Side-chain replacements in a minibinder against TusB

The site on sulfurtransferase complex subunit TusB from Pseudoalteromonas posed a problem of mixed chemistry. Aromatic and aliphatic side chains lay among charges of both signs, beside a strand with backbone groups available for hydrogen bonding. A binder had to repay the cost of stripping water from whichever polar groups it covered.

Target sequence: MNNQVINNATLHILSKPITKTEYKKLRDIKNDSDCVLFTRDACYSLLAPHIDISSVIALDIDCEARGIKNEVINLIDYKQWVDLALQYKNILSW

Starting minibinder, 63 residues: NPAAKKRRRTSAFRSALRKLKRSFERAERRKESEAVVEVLQAATEFLILGFAEGDESVIRLFN

Folding the sequences together gives this model.
Amino acid sequence: MNNQVINNATLHILSKPITKTEYKKLRDIKNDSDCVLFTRDACYSLLAPHIDISSVIALDIDCEARGIKNEVINLIDYKQWVDLALQYKNILSW
Amino acid sequence: NPAAKKRRRTSAFRSALRKLKRSFERAERRKESEAVVEVLQAATEFLILGFAEGDESVIRLFN
Repeated sequence: MNNQVINNATLHILSKPITKTEYKKLRDIKNDSDCVLFTRDACYSLLAPHIDISSVIALDIDCEARGIKNEVINLIDYKQWVDLALQYKNILSW
Repeated sequence: NPAAKKRRRTSAFRSALRKLKRSFERAERRKESEAVVEVLQAATEFLILGFAEGDESVIRLFN
């Protein structure tokens, strides 16, 4: 009950590579309490210099499958992904 | 248009996610096979990404 605080915020989910322009748009519209999650092929974008990788999260299995290994990346598993989806009131796909 | 893809969670969607969470917890306690875990992972992707992207197969489950 008290471990599932509903945020009136947005979980931004990326599932394909994101361009510099698209990421700037995401940064412009997101609130400080929003969360940005990289999944699937979006994880390749974590290699790009325009992504502040310390401020986002990514699925561990998707990064592992693509050979993306960087200790700075905040990794989560599927159970934590379910928890995030339960925590945020809105979900936005990019 | 990112605003066009924004989706508010429904009670049915939240209920399905809670069931998935309990299933992951059960699978961990029982040390279930990799195949069982992979099914739970696939179900998670189907529900969350499908819901976020407006996949009709997923949206219809919760309307």

All structures and binding effects described here were computed, and none was measured. Each mutant was compared with the parent sequence, meaning the best design at that point.

1. With E25K, the parent sequence was predicted to be matched as a binder. E25, on binder helix 1, had only grazed target K79, and lysine found no lasting partner. This peripheral charge seemed to matter little, and the replacement was not kept.

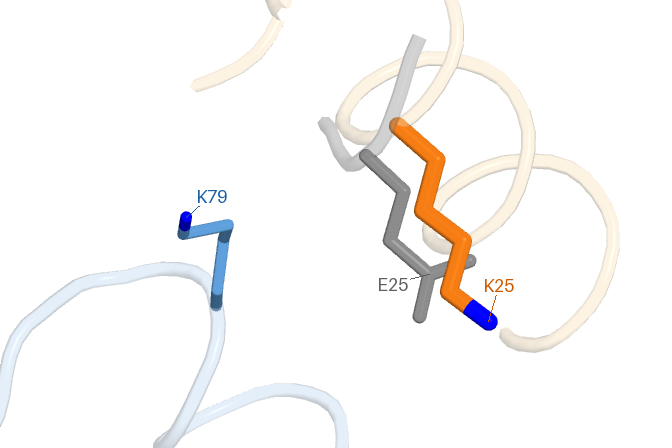
E25K beside target K79, with the old side chain gray, the new one orange and target residues blue. The close-ups each come from a single predicted structure, whose polar contacts are dashed; the discussion ignores those that don't recur across predictions.

2. R18N tended to leave predicted binding alone and was not adopted. Arginine and asparagine at this helix 1 position both rested against target L86, suggesting that the contact needed neither a long side chain nor a positive charge.

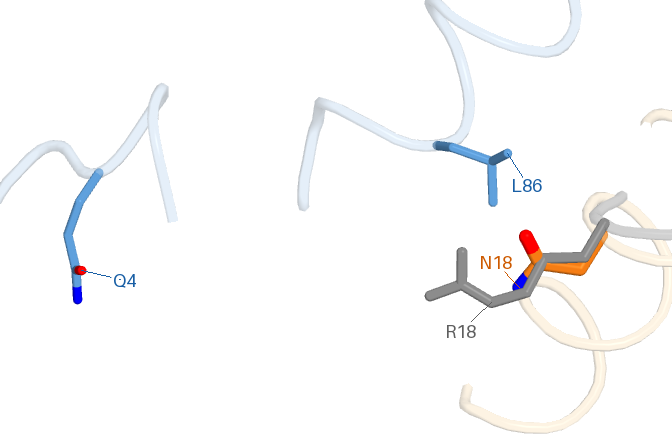
R18N with target Q4 and L86.

3. The E45D mutant was set against the parent sequence, and its computed binding was superior. On binder helix 2, aspartate preserved the salt bridge to target R40 and the hydrogen bond and packing with target Y78. It gave up contact with target W81 but no longer lay near target D62, so the shorter acid probably eased repulsion between like charges. E45D was carried forward.

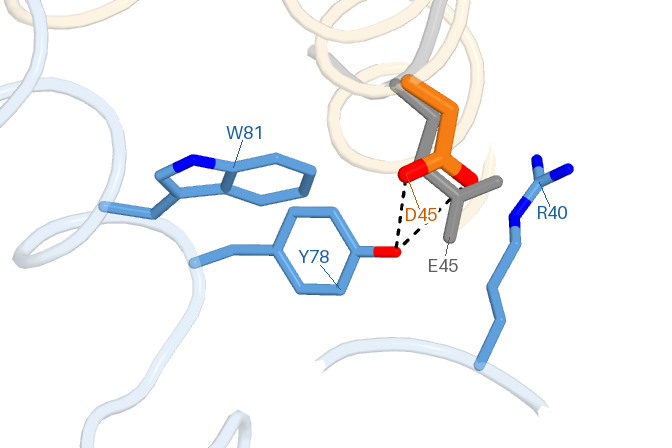
E45D with target R40, Y78 and W81.

4. F13V yielded a mutant expected to bind about as well as the parent sequence. The phenylalanine on binder helix 1 had leaned on target I91, whereas valine made no persistent contact. A new hydrogen bond from binder R9 to the backbone of target A85 may have compensated. F13 was retained.

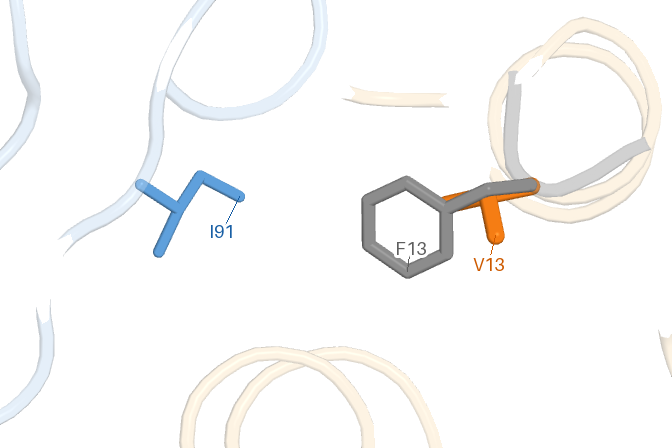
F13V with target I91.

5. L20D greatly worsened predicted binding and was discarded. Leucine on binder helix 1 had touched target V82, and the aspartate mutant could not be placed reliably on the target. The cost of burying a charge in nonpolar surroundings was a plausible cause.

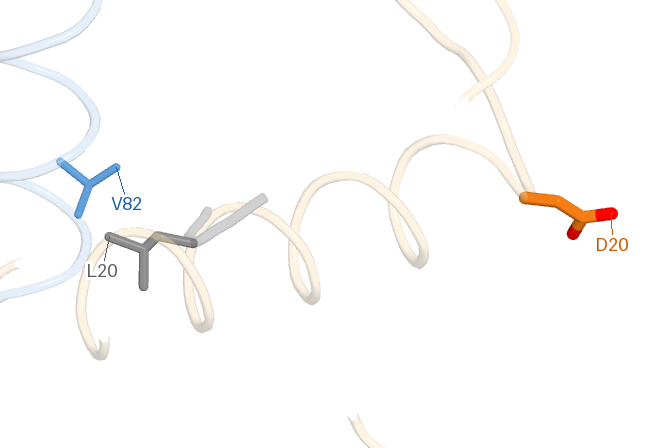
L20D with target V82, the mutant laid onto the earlier design's pose.

6. Compared with the parent sequence, R60E was superior in modelled binding. Neither residue at this helix 3 position held a steady contact with the target, so the contacts did not explain the gain, although a longer-range effect of charge was possible. R60E joined E45D in the parent sequence.

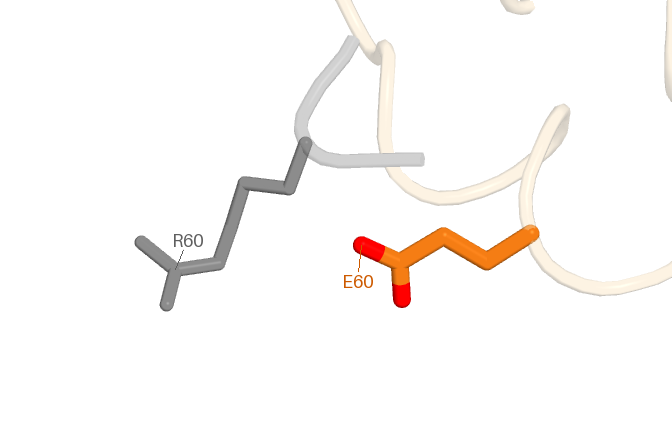
R60E, with the old binder laid onto the new pose and no target residue near enough to draw.

7. With L49F in place, the mutant was predicted to equal the parent sequence. Leucine on binder helix 2 had packed against target R40 and W81, and the larger ring also reached target I13 and S15. The pose shifted, bringing binder R14 onto the target, but the binder's N-terminal loop lost K6 packing on target N90 and the hydrogen bonds from R7 and R9 to the backbones of target I91 and L86. Gains and losses apparently cancelled, and L49 stayed.

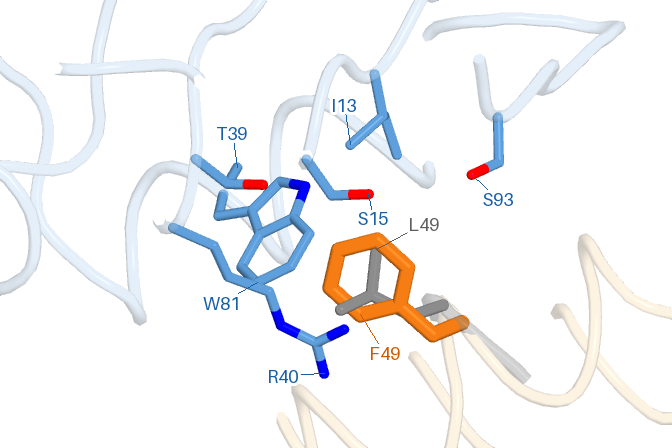
L49F with target I13, S15, T39, R40, W81 and S93.

8. E28I sharply weakened computed binding and was dropped. Glutamate on binder helix 1 had formed a salt bridge with target K79, while isoleucine engaged nothing consistently. The pose moved and shed the same loop contacts as in L49F. Since that mutant had tolerated their loss, the missing charge pair was the likelier cause.

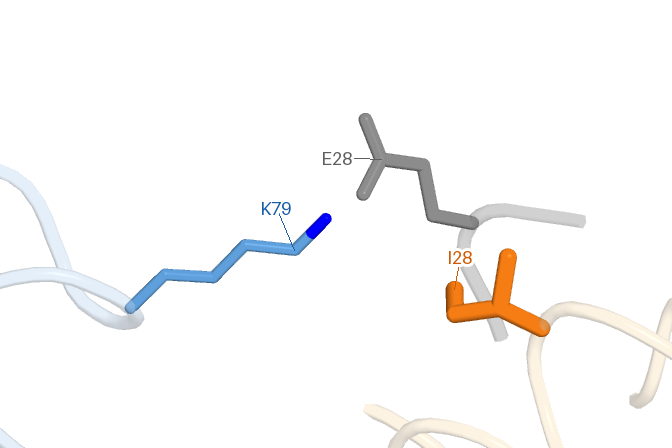
E28I with target K79.

9. Set against the parent sequence, T44M was far inferior in predicted binding. Threonine on binder helix 2 had fitted against target Y78 and W81, and methionine exchanged the W81 contact for target V82. The binder shifted and again lost those loop contacts, suggesting that the long side chain fitted poorly beside the aromatic pair. T44 was kept.

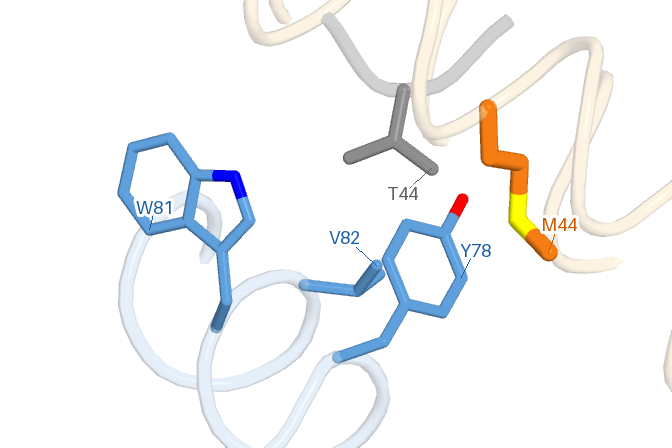
T44M with target Y78, W81 and V82.

10. E25R left the mutant level with the parent sequence in modelled binding and was not taken forward. Like lysine earlier, arginine gave up the glancing contact from binder helix 1 to target K79 and made no stable new one, again suggesting that this position contributed little.

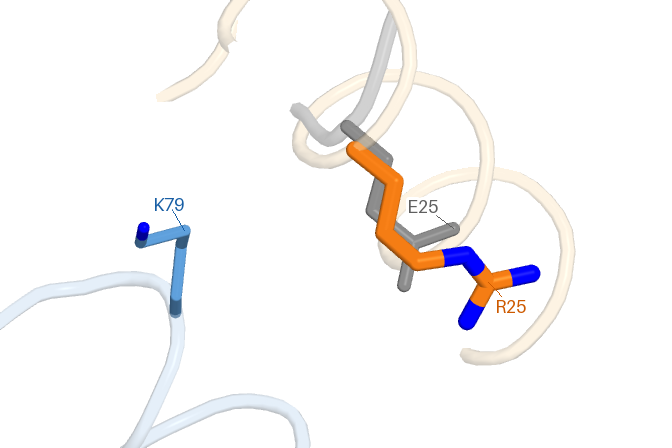
E25R with target K79.

11. K21W made predicted binding much worse and was rejected. Lysine on binder helix 1 had paired with target D83. Tryptophan instead spread over target V82, D83 and L86, while binder R9 lost its hydrogen bond to the L86 backbone. The bulky indole may have been hard to accommodate despite its added packing.

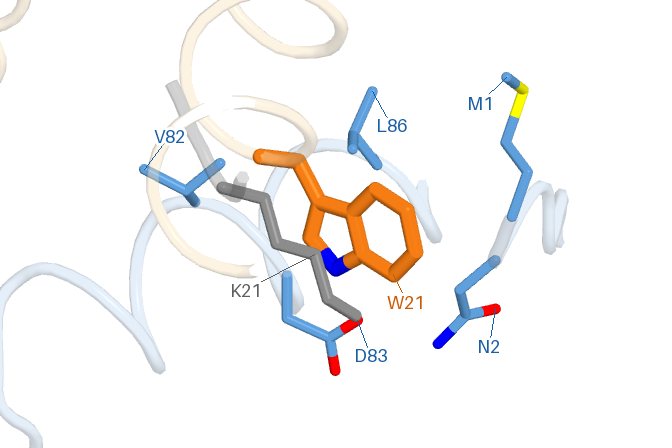
K21W with target M1, N2, V82, D83 and L86.

12. The A3I mutant was indistinguishable from the parent sequence in computed binding. Neither side chain, in the binder's N-terminal loop, settled on the target, although binder R8 gained packing against target K89. The extra hydrophobic surface apparently had no partner, and A3 remained.

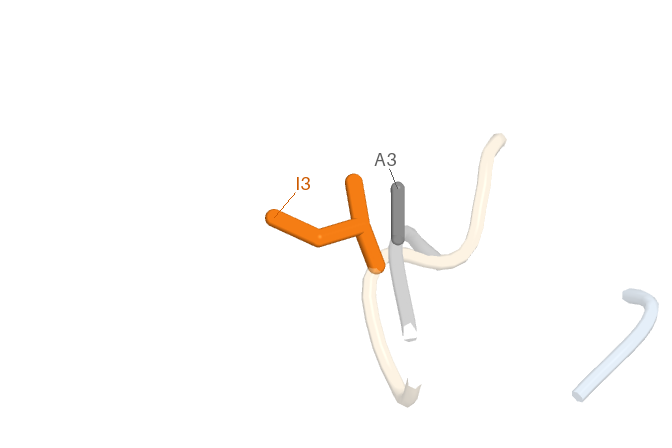
A3I, with no target residue near enough to draw.

13. After F13R, the parent sequence was predicted to remain by far the better binder. Arginine on helix 1 only brushed target I91, where phenylalanine had packed, and the pose shifted with loss of loop contacts. Valine had given up the same packing harmlessly, so the penalty probably came from putting a long, charged group in a nonpolar spot.

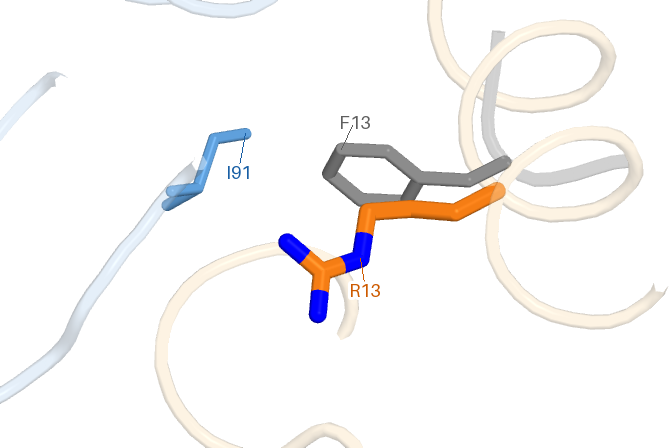
F13R with target I91.

14. A52E severely reduced modelled binding and was set aside. Alanine on binder helix 2 had lightly touched target I91 and S93. Glutamate gained a hydrogen bond to target S15 and a salt bridge to target R40, but the binder moved and its loop lost contacts with target L86, N90 and I91. The new polar bonds seemingly could not repay the cost of fitting a larger, charged residue there.

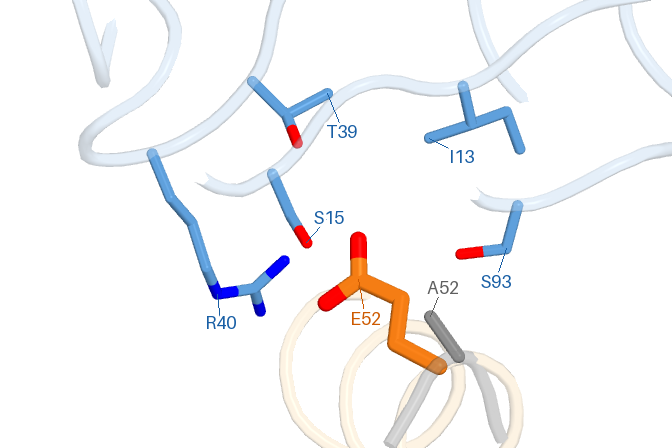
A52E with target I13, S15, T39, R40 and S93, the old binder laid onto the new pose.

15. Judged against the parent sequence, P2N was inferior in expected binding. Proline in the binder's N-terminal loop had skimmed target E22, and asparagine held no contact. Binder R7 and R9 lost their backbone pairing with target I91 and K89, so proline's rigidity may have helped to organize the loop. P2 was retained.

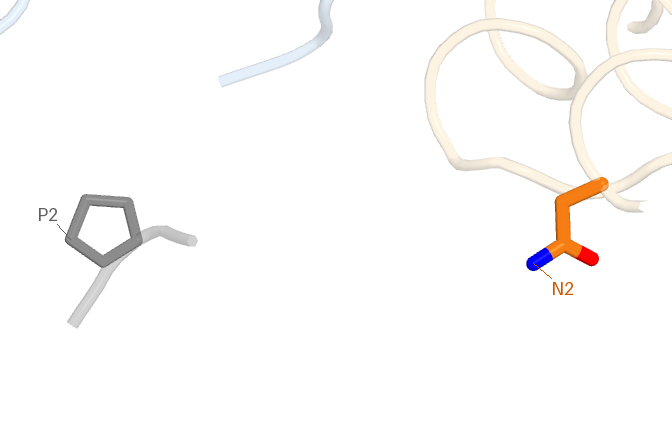
P2N, with the old binder laid onto the new pose and no target residue near enough to draw.

16. With T44N, the parent sequence stayed far ahead in predicted binding. Asparagine on binder helix 2 still met target Y78 but, like methionine, lost target W81. Together the two mutants suggested that compact, branched threonine suited the space against both rings.

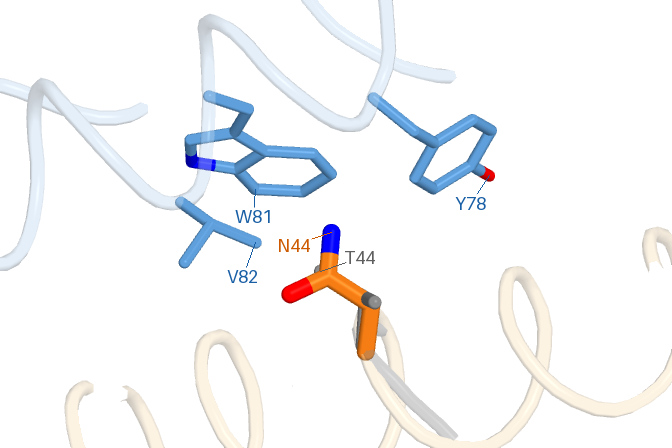
T44N with target Y78, W81 and V82.

17. K21F had little effect on computed binding and was not adopted. Phenylalanine on binder helix 1 traded the salt bridge with target D83 for packing on target K79, V82 and D83, and binder L20 and T44 gained contact with that valine. The salt bridge thus appeared replaceable, pointing to size or shape as tryptophan's problem.

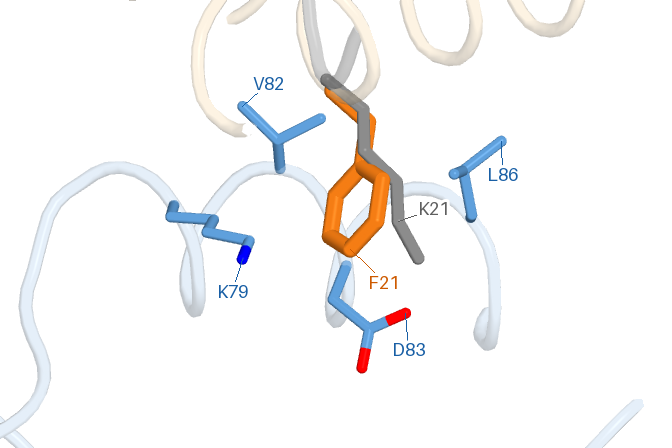
K21F with target K79, V82, D83 and L86.

18. Beside the parent sequence, E28L was greatly inferior in modelled binding and was discarded. Leucine on binder helix 1 lost the salt bridge to target K79 and made no steady contact in return. No other contacts changed, which strengthened the inference from E28I that this charge pair mattered.

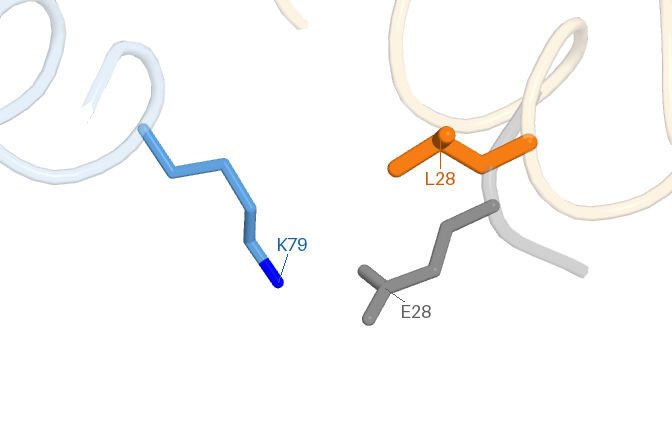
E28L with target K79.

19. L17D left the parent sequence as much the stronger predicted binder. Leucine on binder helix 1 had covered target V82, A85 and L86, whereas no dependable arrangement of the complex emerged with aspartate. A carboxylate was presumably a poor match for that hydrophobic patch, and L17 stayed.

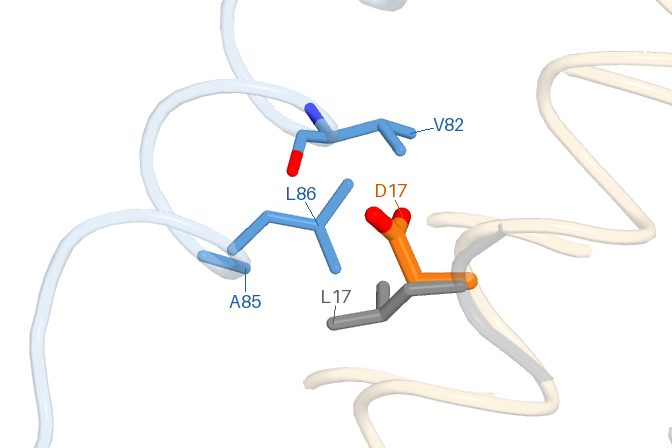
L17D with target V82, A85 and L86, the mutant laid onto the earlier design's pose.

The best design overall carried E45D and R60E. It was predicted to bind far better than the starting design, and its interface was modelled with confidence.

Final sequence: NPAAKKRRRTSAFRSALRKLKRSFERAERRKESEAVVEVLQAATDFLILGFAEGDESVIELFN

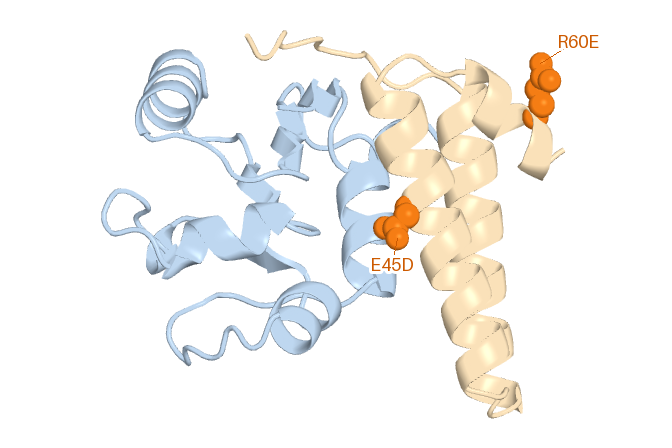
The final complex, with the target pale blue, the binder pale orange and the side chains that differ from the start as orange spheres.

The predictions favored a closely fitted, largely nonpolar center. Binder L17 covered target V82, A85 and L86, binder L20 was also better left as leucine, and compact binder T44 met target Y78 and W81. Binder F24 and I48 added packing but were never varied. Around this center, the preferred binder residues were E28 opposite target K79, the short acid D45 opposite target R40 and, for unexplained reasons, E60 away from the interface. The binder's loop paired with the backbone of target K89 and I91 through R9 and R7, and did better with P2 in place.

Predicted binding tolerated the replacements tried at binder positions 3, 18, 25 and 49, as well as valine at 13 and phenylalanine at 21. It suffered from the charges introduced at 13, 17, 20 and 52, tryptophan at 21, aliphatic residues at 28, and methionine or asparagine at 44. The predictions favored side chains of suitable size and charge over those that merely added contacts.